The target is the large ribosomal subunit protein bL12 C-terminal domain-containing protein from Mesangiospermae: MGLNRYGPALSGPMSSGPAGGAAAAGADSKPAEKTVFDIKLEKFDAAAKIKIIKEVRSFTDLGLKEAKDLVEKVPAVLKKGLTKEEATAIAEKLKELGATVVLE

The starting binder is a nanobody (VHH) of 121 residues: QVQLVESGGGLVQPGGSLRLSCAASGFFLHIYGMTWVRQAPGKGPEWIATIRSGGIIYYADSTKGRFTISRDNAKNTLYLQMTSLKPEDTALYYCARSFGSDPESFDYAYRGPGTQVTVSS

Here is the predicted structure of the unmutated complex.
């Protein structure tokens, strides 16, 4: 009798246990400086919503509906994978318009 | 501060070619949508081409197949390569930073002073 052949039980949990490739950074690791930033919209003045949507469209490939939906989902990541200088420039413009933004 | 400065205009014969440049400073050009617009004497502005931040390109029907928009991120410069030029292409050409997907609004926060293109035999 093949009790050992109980279907998915042999393939499920055992196959999800990867080998110890998850070694934590050792004590000799140095902190890496963050070189890639995302811009997150935390909130915005309601009076500035249209201007913020227009600005978001200027640095994303989103259409009007998609940009409006994104801005209305706050808090939301607006753009990923920027240098510090690029992210700072966009964040400063958004803050001028009445947005609260963070760089992550 | 944001600045856009066009160059490369001039007098050219029908059928000729020119490459216009738009040097940007004060912002990273590739992050934003950028647009070429032309305006002939006594006429309203005419949208020519847009390159979006993600690289998607749109052309006006009047110049499609003859004009090519491109950019060089290292030089922070936008280009318009023009071929098969016609007298009807005579205009002041300027670049602008777009607000999203509606370049025909002509409501640009920033534009350059333009460079004159004259097509005449």
């Amino acid at each position: 009798m093949g009790l050992n052949r109980y279907g998915p039980a042999l393939s499920g949990p055992m196959s999800s246990g990867p080998a110890g490739g998850a070694a934590a950074a050792g004590a000799d690791s140095k902190p890496a400086e963050k070189t890639v930033f995302d811009i997150k919209l935390e909130k915005f003045d309601a009076a500035a919503k249209i201007k913020i949507i227009k600005e978001v469209r200027s640095f994303t490939d989103l259409g009007l509906k998609e940009a409006k939906d994104l801005v209305e989902k706050v808090p939301a990541v607006l753009k990923k994978g920027l240098t510090k200088e690029e992210a700072t420039a966009i964040a400063e413009k958004l803050k001028e318009l009445g947005a609260t933004v963070v760089l992550e | 501060q944001v600045q856009l400065v066009e160059s490369g205009g001039g007098l050219v014969q029908p059928g000729g070619s020119l490459r216009l440049s738009c040097a940007a400073s004060g912002f990273f050009l590739h992050i934003y949508g950028m647009t070429w617009v032309r305006q002939a004497p006594g006429k309203g502005p005419e949208w020519i081409a847009t390159i979006r931040s993600g690289g998607i390109i749109y052309y006006a029907d009047s110049t499609k197949g003859r004009f090519t928009i491109s950019r060089d991120n290292a030089k922070n410069t936008l280009y318009l390569q023009m071929t098969s030029l016609k007298p009807e292409d005579t205009a002041l050409y300027y670049c602008a930073r777009s607000f999203g997907s509606d370049p025909e609004s002509f409501d640009y926060a920033y534009r350059g002073p333009g460079t004159q293109v004259t097509v005449s035999s």

The site includes the target's helical residues K54, E55, R57, S58 and F59, followed by D61, L62 and G63 in a loop. The target also contributes strand residues K79 and L82 and another helical patch of E85, E86, A89, I90 and K93. The nanobody meets this surface with its binding loops, CDR1, CDR2 and CDR3. Numbering runs sequentially along each chain and follows no antibody scheme.

All structures and binding effects here are computed, and none has been measured in an experiment. Every change is made to the binder, starting from the parent sequence, meaning the best design so far. Changes carry forward only when predicted affinity rises.

What happens when I31M and G100L are made together? I31 in CDR1 rests against target E86 and I90, while G100 in CDR3 grazes target R57 and S58.

Prediction: Predicted affinity is lower. The design has no reliably placed complex, so its new contacts are unknown, and neither change can be singled out as the cause.

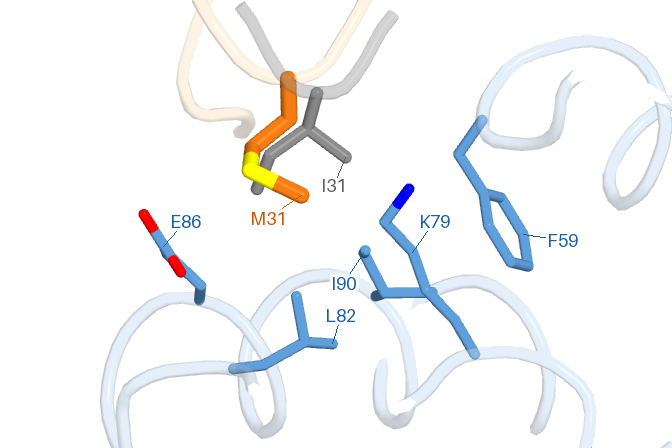
I31M is shown with target F59, K79, L82, E86 and I90, with the old side chain gray, the new one orange and the target's residues blue. These views use one predicted model apiece and draw its polar contacts as dashes; the text follows the consensus of the predictions, so the two can differ.

R52 in CDR2 lies against target D61. How does R52F, which trades a positive charge for an aromatic ring, fare?

Prediction: Predicted affinity is about the same. F52 still lies against target D61, though the backbone hydrogen bond between binder G33 and target S58 disappears. A positive charge seems dispensable here.

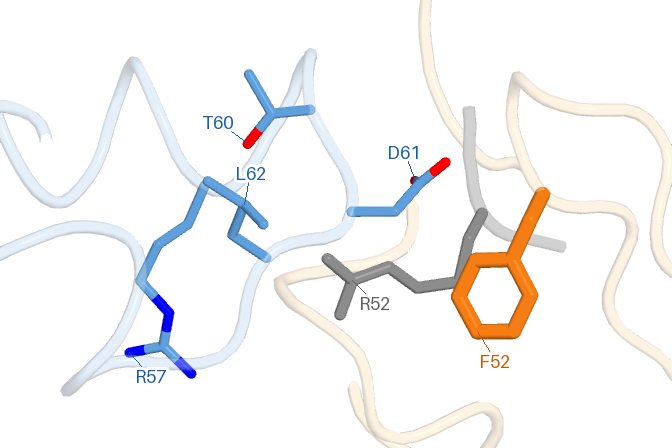
R52F is shown with target R57, T60, D61 and L62.

What does F99R do in CDR3, where the phenylalanine leans on target K54?

Prediction: This design has lower predicted affinity, and its placement on the target is uncertain. Repulsion between the arginine and target K54 is a plausible reason, as is the loss of hydrophobic packing.

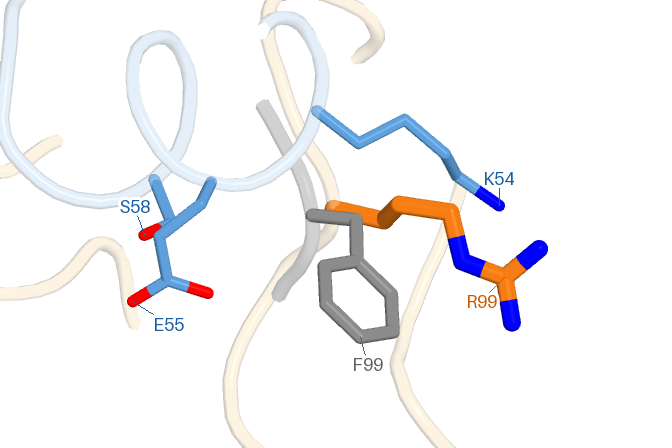
F99R is overlaid on the parent's pose, beside target K54, E55 and S58.

D102 in CDR3 makes no consistent contact with the target. What follows from D102M?

Prediction: Predicted affinity falls. M102 finds no lasting partner either, and binder G33 loses its backbone hydrogen bond to target S58. The aspartate may help shape the loop, but direct contacts do not explain the result.

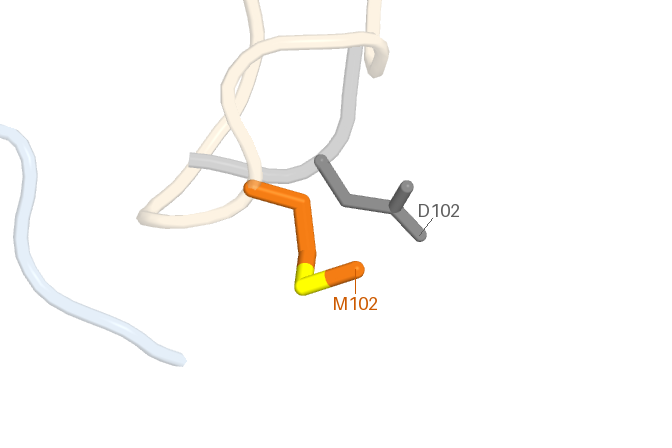
D102M is shown with the parent overlaid on the new pose and no target residue near enough to draw.

How does the pair I31K and G100Q compare with the parent sequence, where I31 touches target E86 and I90 and G100 skims target R57 and S58?

Prediction: Predicted affinity is far lower, and no dependable binding arrangement emerges. Lysine may sit poorly by the hydrophobic target I90, or glutamine may disturb CDR3; the two effects cannot be separated.

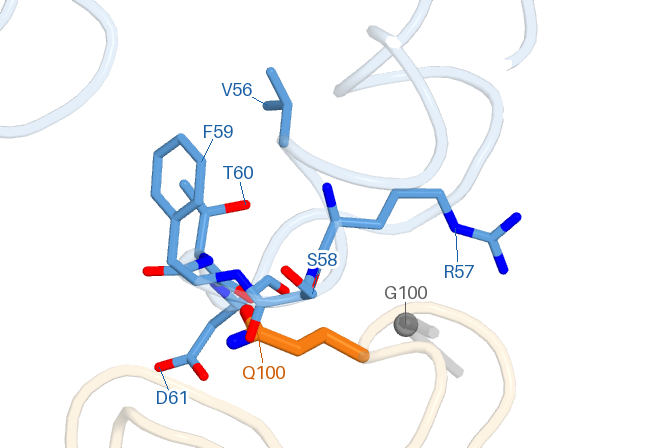
G100Q is overlaid on the parent's pose, among target V56, R57, S58, F59, T60 and D61.

H30 in CDR1 forms a hydrogen bond with target E86. What is the effect of H30R?

Prediction: There is little difference in predicted affinity. R30 makes a salt bridge with target E86, but the cost of taking charged groups out of water may offset the attraction.

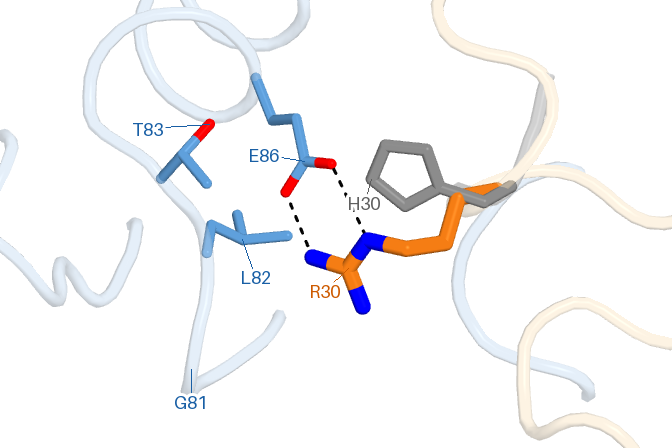
H30R is shown near target G81, L82, T83 and E86, with the parent overlaid on the new pose.

What comes of combining G54S and F99L? The backbone of binder G54 in CDR2 hydrogen-bonds to target D61, and F99 rests on target K54.

Prediction: Predicted affinity is higher, and this design becomes the parent sequence. L99 sits against target R57 as well as K54, while binder S54 only brushes target D61 and binder G33 loses its backbone bond to target S58. Leucine may fit the hydrocarbon stems of those basic side chains better than a rigid ring does, although the gain could come from either change or both.

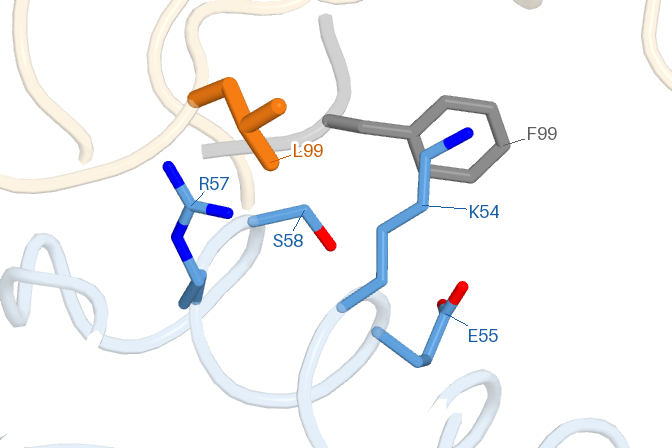
F99L is shown with target K54, E55, R57 and S58.

S98 in CDR3 makes only glancing contact with target S58. What does removing its hydroxyl through S98A do?

Prediction: Predicted affinity is essentially unchanged. A98 keeps the light touch, suggesting that the hydroxyl adds little. A salt bridge that binder R52 makes with target D61 in the parent sequence is lost without evident cost.

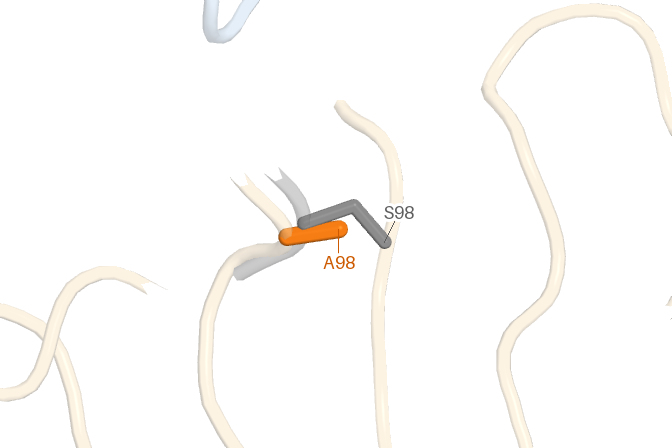
S98A is shown with no target residue close enough to draw.

And what about Y108F, at a CDR3 tyrosine with no persistent target contact?

Prediction: The change lowers predicted affinity. F108 also lacks a steady partner, but the salt bridges from binder R52 to target D61 and binder D107 to target K54 vanish, along with a hydrogen bond from binder R97 to target S58. The tyrosine's hydroxyl may support the loop arrangement from within the nanobody.

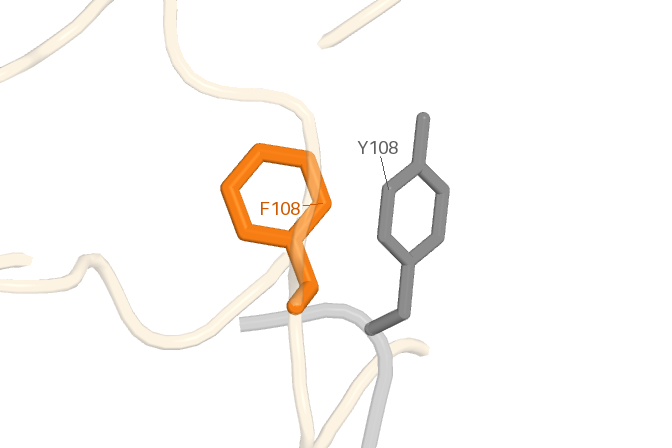
Y108F is shown with no target residue within drawing range.

F28 in CDR1 lies across target E85, E86 and A89. How does F28H fare?

Prediction: Lower affinity is predicted. H28 keeps only the contact with target E86, so the smaller, more polar ring probably covers this helix less well.

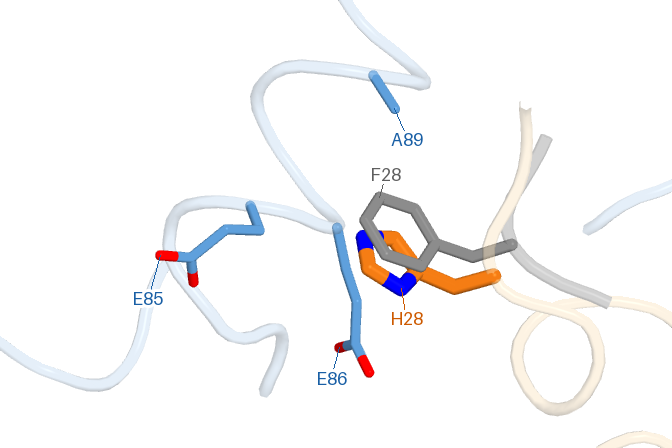
F28H is shown with target E85, E86 and A89.

What happens with S101T, where the CDR3 serine brushes target D61, L62 and G63?

Prediction: Predicted affinity drops. T101 touches the same residues just as lightly. Binder I31 gains contact with target F59, but binder R52 loses its salt bridge to target D61 and binder Y110 its hydrogen bond to target K93. The branched side chain may restrict the loop and shift the binder.

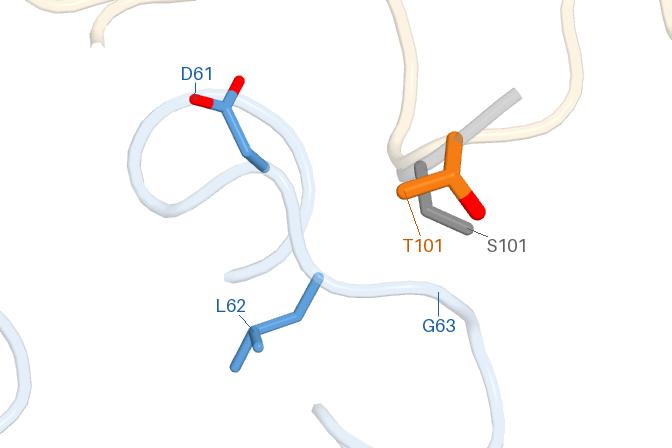
S101T is shown with target D61, L62 and G63.

How does S101G fare at that same serine, on the edge of target D61, L62 and G63?

Prediction: Predicted affinity is higher, so S101G joins the parent sequence. G101 forms a backbone-to-backbone hydrogen bond with target D61. Hydrogen bonds also appear from binder G100 to target R57, binder G33 to target S58 and binder S53 to target K79. Glycine probably lets the backbone settle against the target in a way that serine and threonine hinder.

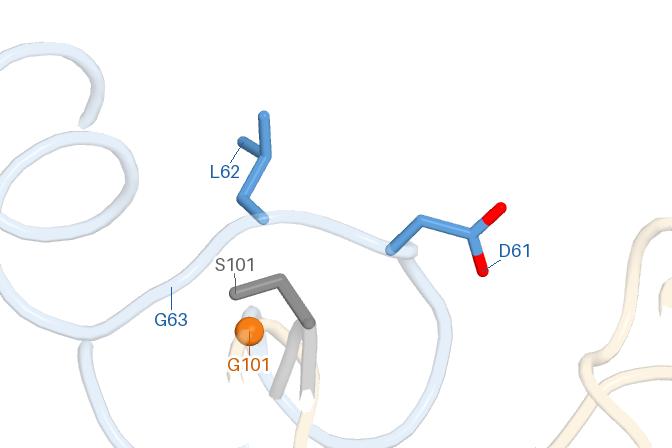
S101G is shown with target D61, L62 and G63.

Y32 in CDR1 hydrogen-bonds to target E55 and presses against target S58 and F59. What does Y32A do?

Prediction: The design has far lower predicted affinity. A32 scarcely reaches target S58, and binder L99 loses its packing there too. Binder S53 switches its hydrogen bond from target K79 to D61. Removing the ring likely leaves a gap that alanine cannot fill.

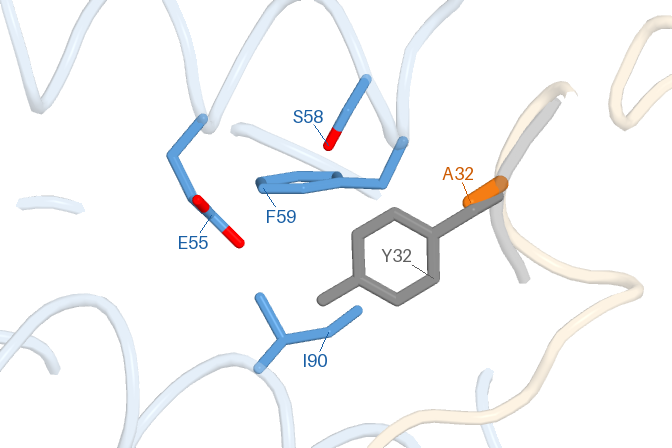
Y32A is shown with target E55, S58, F59 and I90.

What results from A109D, which puts a negative charge where a CDR3 alanine grazes target K54?

Prediction: Predicted affinity rises, and A109D is carried into the parent sequence. D109 lies near the like-charged target E55, so its own contacts do not explain the gain. Elsewhere, binder S53 and S54 gain hydrogen bonds to target D61, while the links from binder G33, S53 and R97 to target S58, K79 and E55, respectively, are lost. The benefit may come indirectly, from a shift that seats CDR2 better.

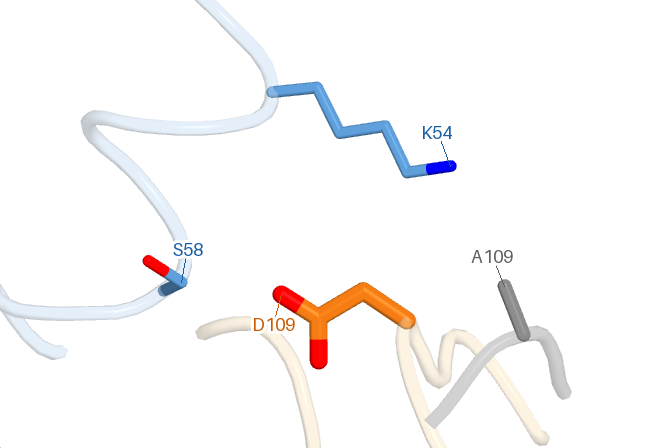
A109D is shown near target K54 and S58, with the parent overlaid on the new pose.

G100 now uses its backbone to hydrogen-bond with target R57, including that residue's main chain. What is the effect of G100H?

Prediction: Predicted affinity is far lower. H100 lies against target D61, L62 and G63 and hydrogen-bonds to the D61 backbone, and binder R52 regains its salt bridge to target D61. Bonding to target R57 persists, but no longer to its main chain. The added contacts may come at the price of a loop shape that suits glycine.

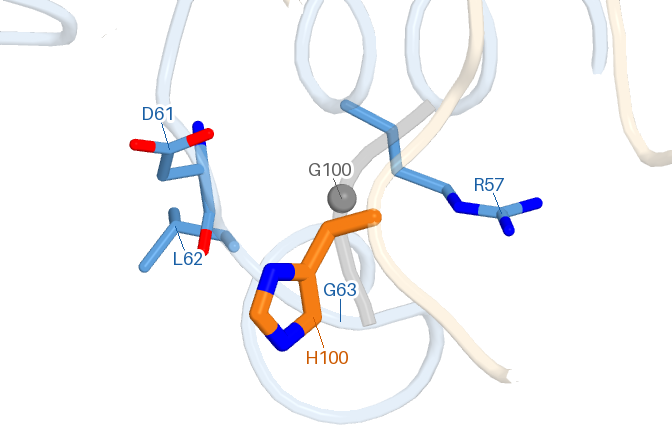
G100H is shown with target R57, D61, L62 and G63.

What do R52F and S105D do together? R52 rests against target D61, and S105 in CDR3 has no regular partner on the target.

Prediction: Predicted affinity stays roughly level. F52 keeps the contact with target D61, and D105 finds no steady one. This agrees with the earlier tolerance of R52F alone.

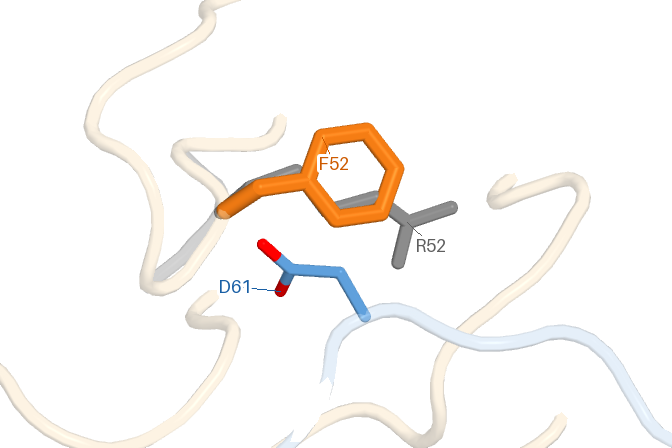
R52F is shown with target D61.

How does G100Y fare, given the glycine's backbone hydrogen bonding to target R57?

Prediction: Far lower affinity is predicted. Y100 retains that bonding and adds packing against target D61, L62 and G63, so the contacts do not account for the loss. As with histidine, a bulky side chain may strain a backbone conformation that glycine adopts easily.

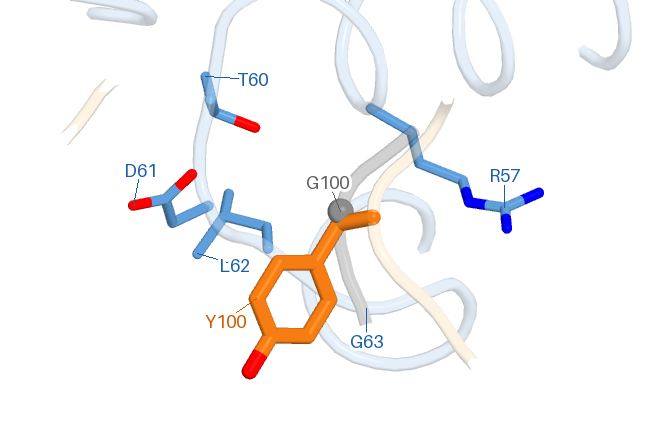
G100Y is shown with target R57, T60, D61, L62 and G63.

What happens when Y32F is paired with G101T? In the current parent sequence, Y32 lies against target S58 and F59, and G101 only skims target D61, L62 and G63.

Prediction: Predicted affinity falls sharply. F32 preserves the ring's packing, while T101 brushes just D61 and G63 on the target. Binder G100 loses some backbone bonding to target R57, and binder R97 gains a salt bridge with target E55. The earlier S101T result makes threonine a suspect, but the missing tyrosine hydroxyl could also contribute.

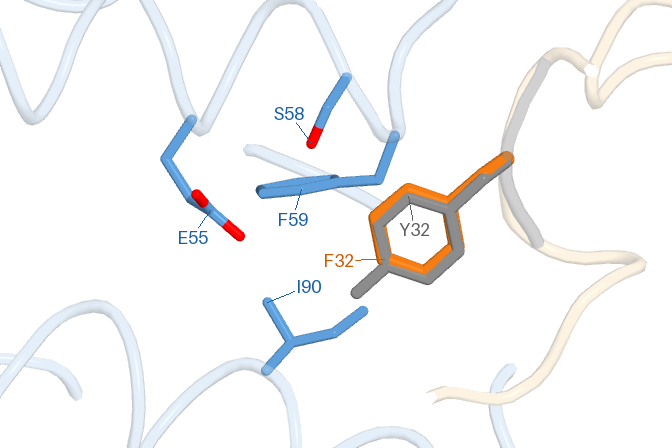
Y32F is shown with target E55, S58, F59 and I90.

The best design carries G54S, F99L, S101G and A109D. Its predicted affinity is far higher than that of the starting nanobody, and its interface is modelled with confidence.

Its sequence is: QVQLVESGGGLVQPGGSLRLSCAASGFFLHIYGMTWVRQAPGKGPEWIATIRSSGIIYYADSTKGRFTISRDNAKNTLYLQMTSLKPEDTALYYCARSLGGDPESFDYDYRGPGTQVTVSS

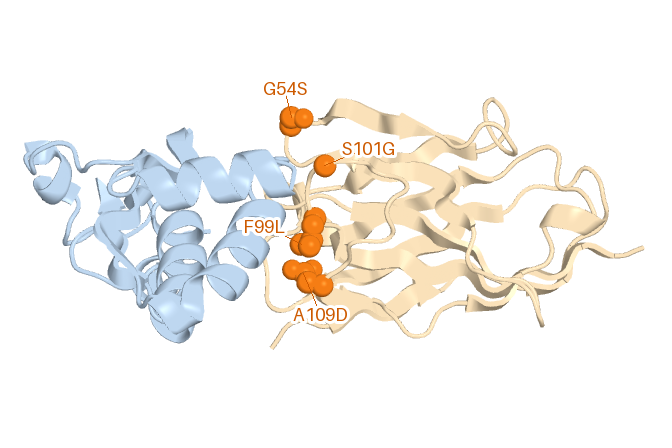
The whole final complex is shown with the target pale blue, the binder pale orange and the side chains that differ from the start as orange spheres.

Against this target, the predictions favor large aromatic side chains in CDR1: F28 over target E85 and E86, and Y32 against target S58 and F59. Binder position 30 accepts either histidine or arginine as a polar partner for target E86. Binder I31 sits against target K79 and E86 and is reasonable to keep, though it is never changed alone.

In CDR2, the favored design surrounds target D61 with hydrogen bonds from the small polar residues S53 and S54. Binder position 52 can supply its packing with either arginine or phenylalanine.

In CDR3, the predictions favor L99, introduced together with binder S54, as a hydrophobic side chain against target K54, R57 and S58. They also favor glycines at binder positions 100 and 101, which probably let the backbone itself bond with target R57. Binder D107 forms a salt bridge with that same arginine. Binder D102, Y108 and D109 are preferred over the alternatives tried, apparently for indirect reasons.

The predictions argue against histidine at binder position 28, alanine at 32, arginine at 99, bulky side chains at 100 and threonine at 101. Beside the target's D61 to G63 loop, they favor a close, flexible backbone over extra side-chain contact.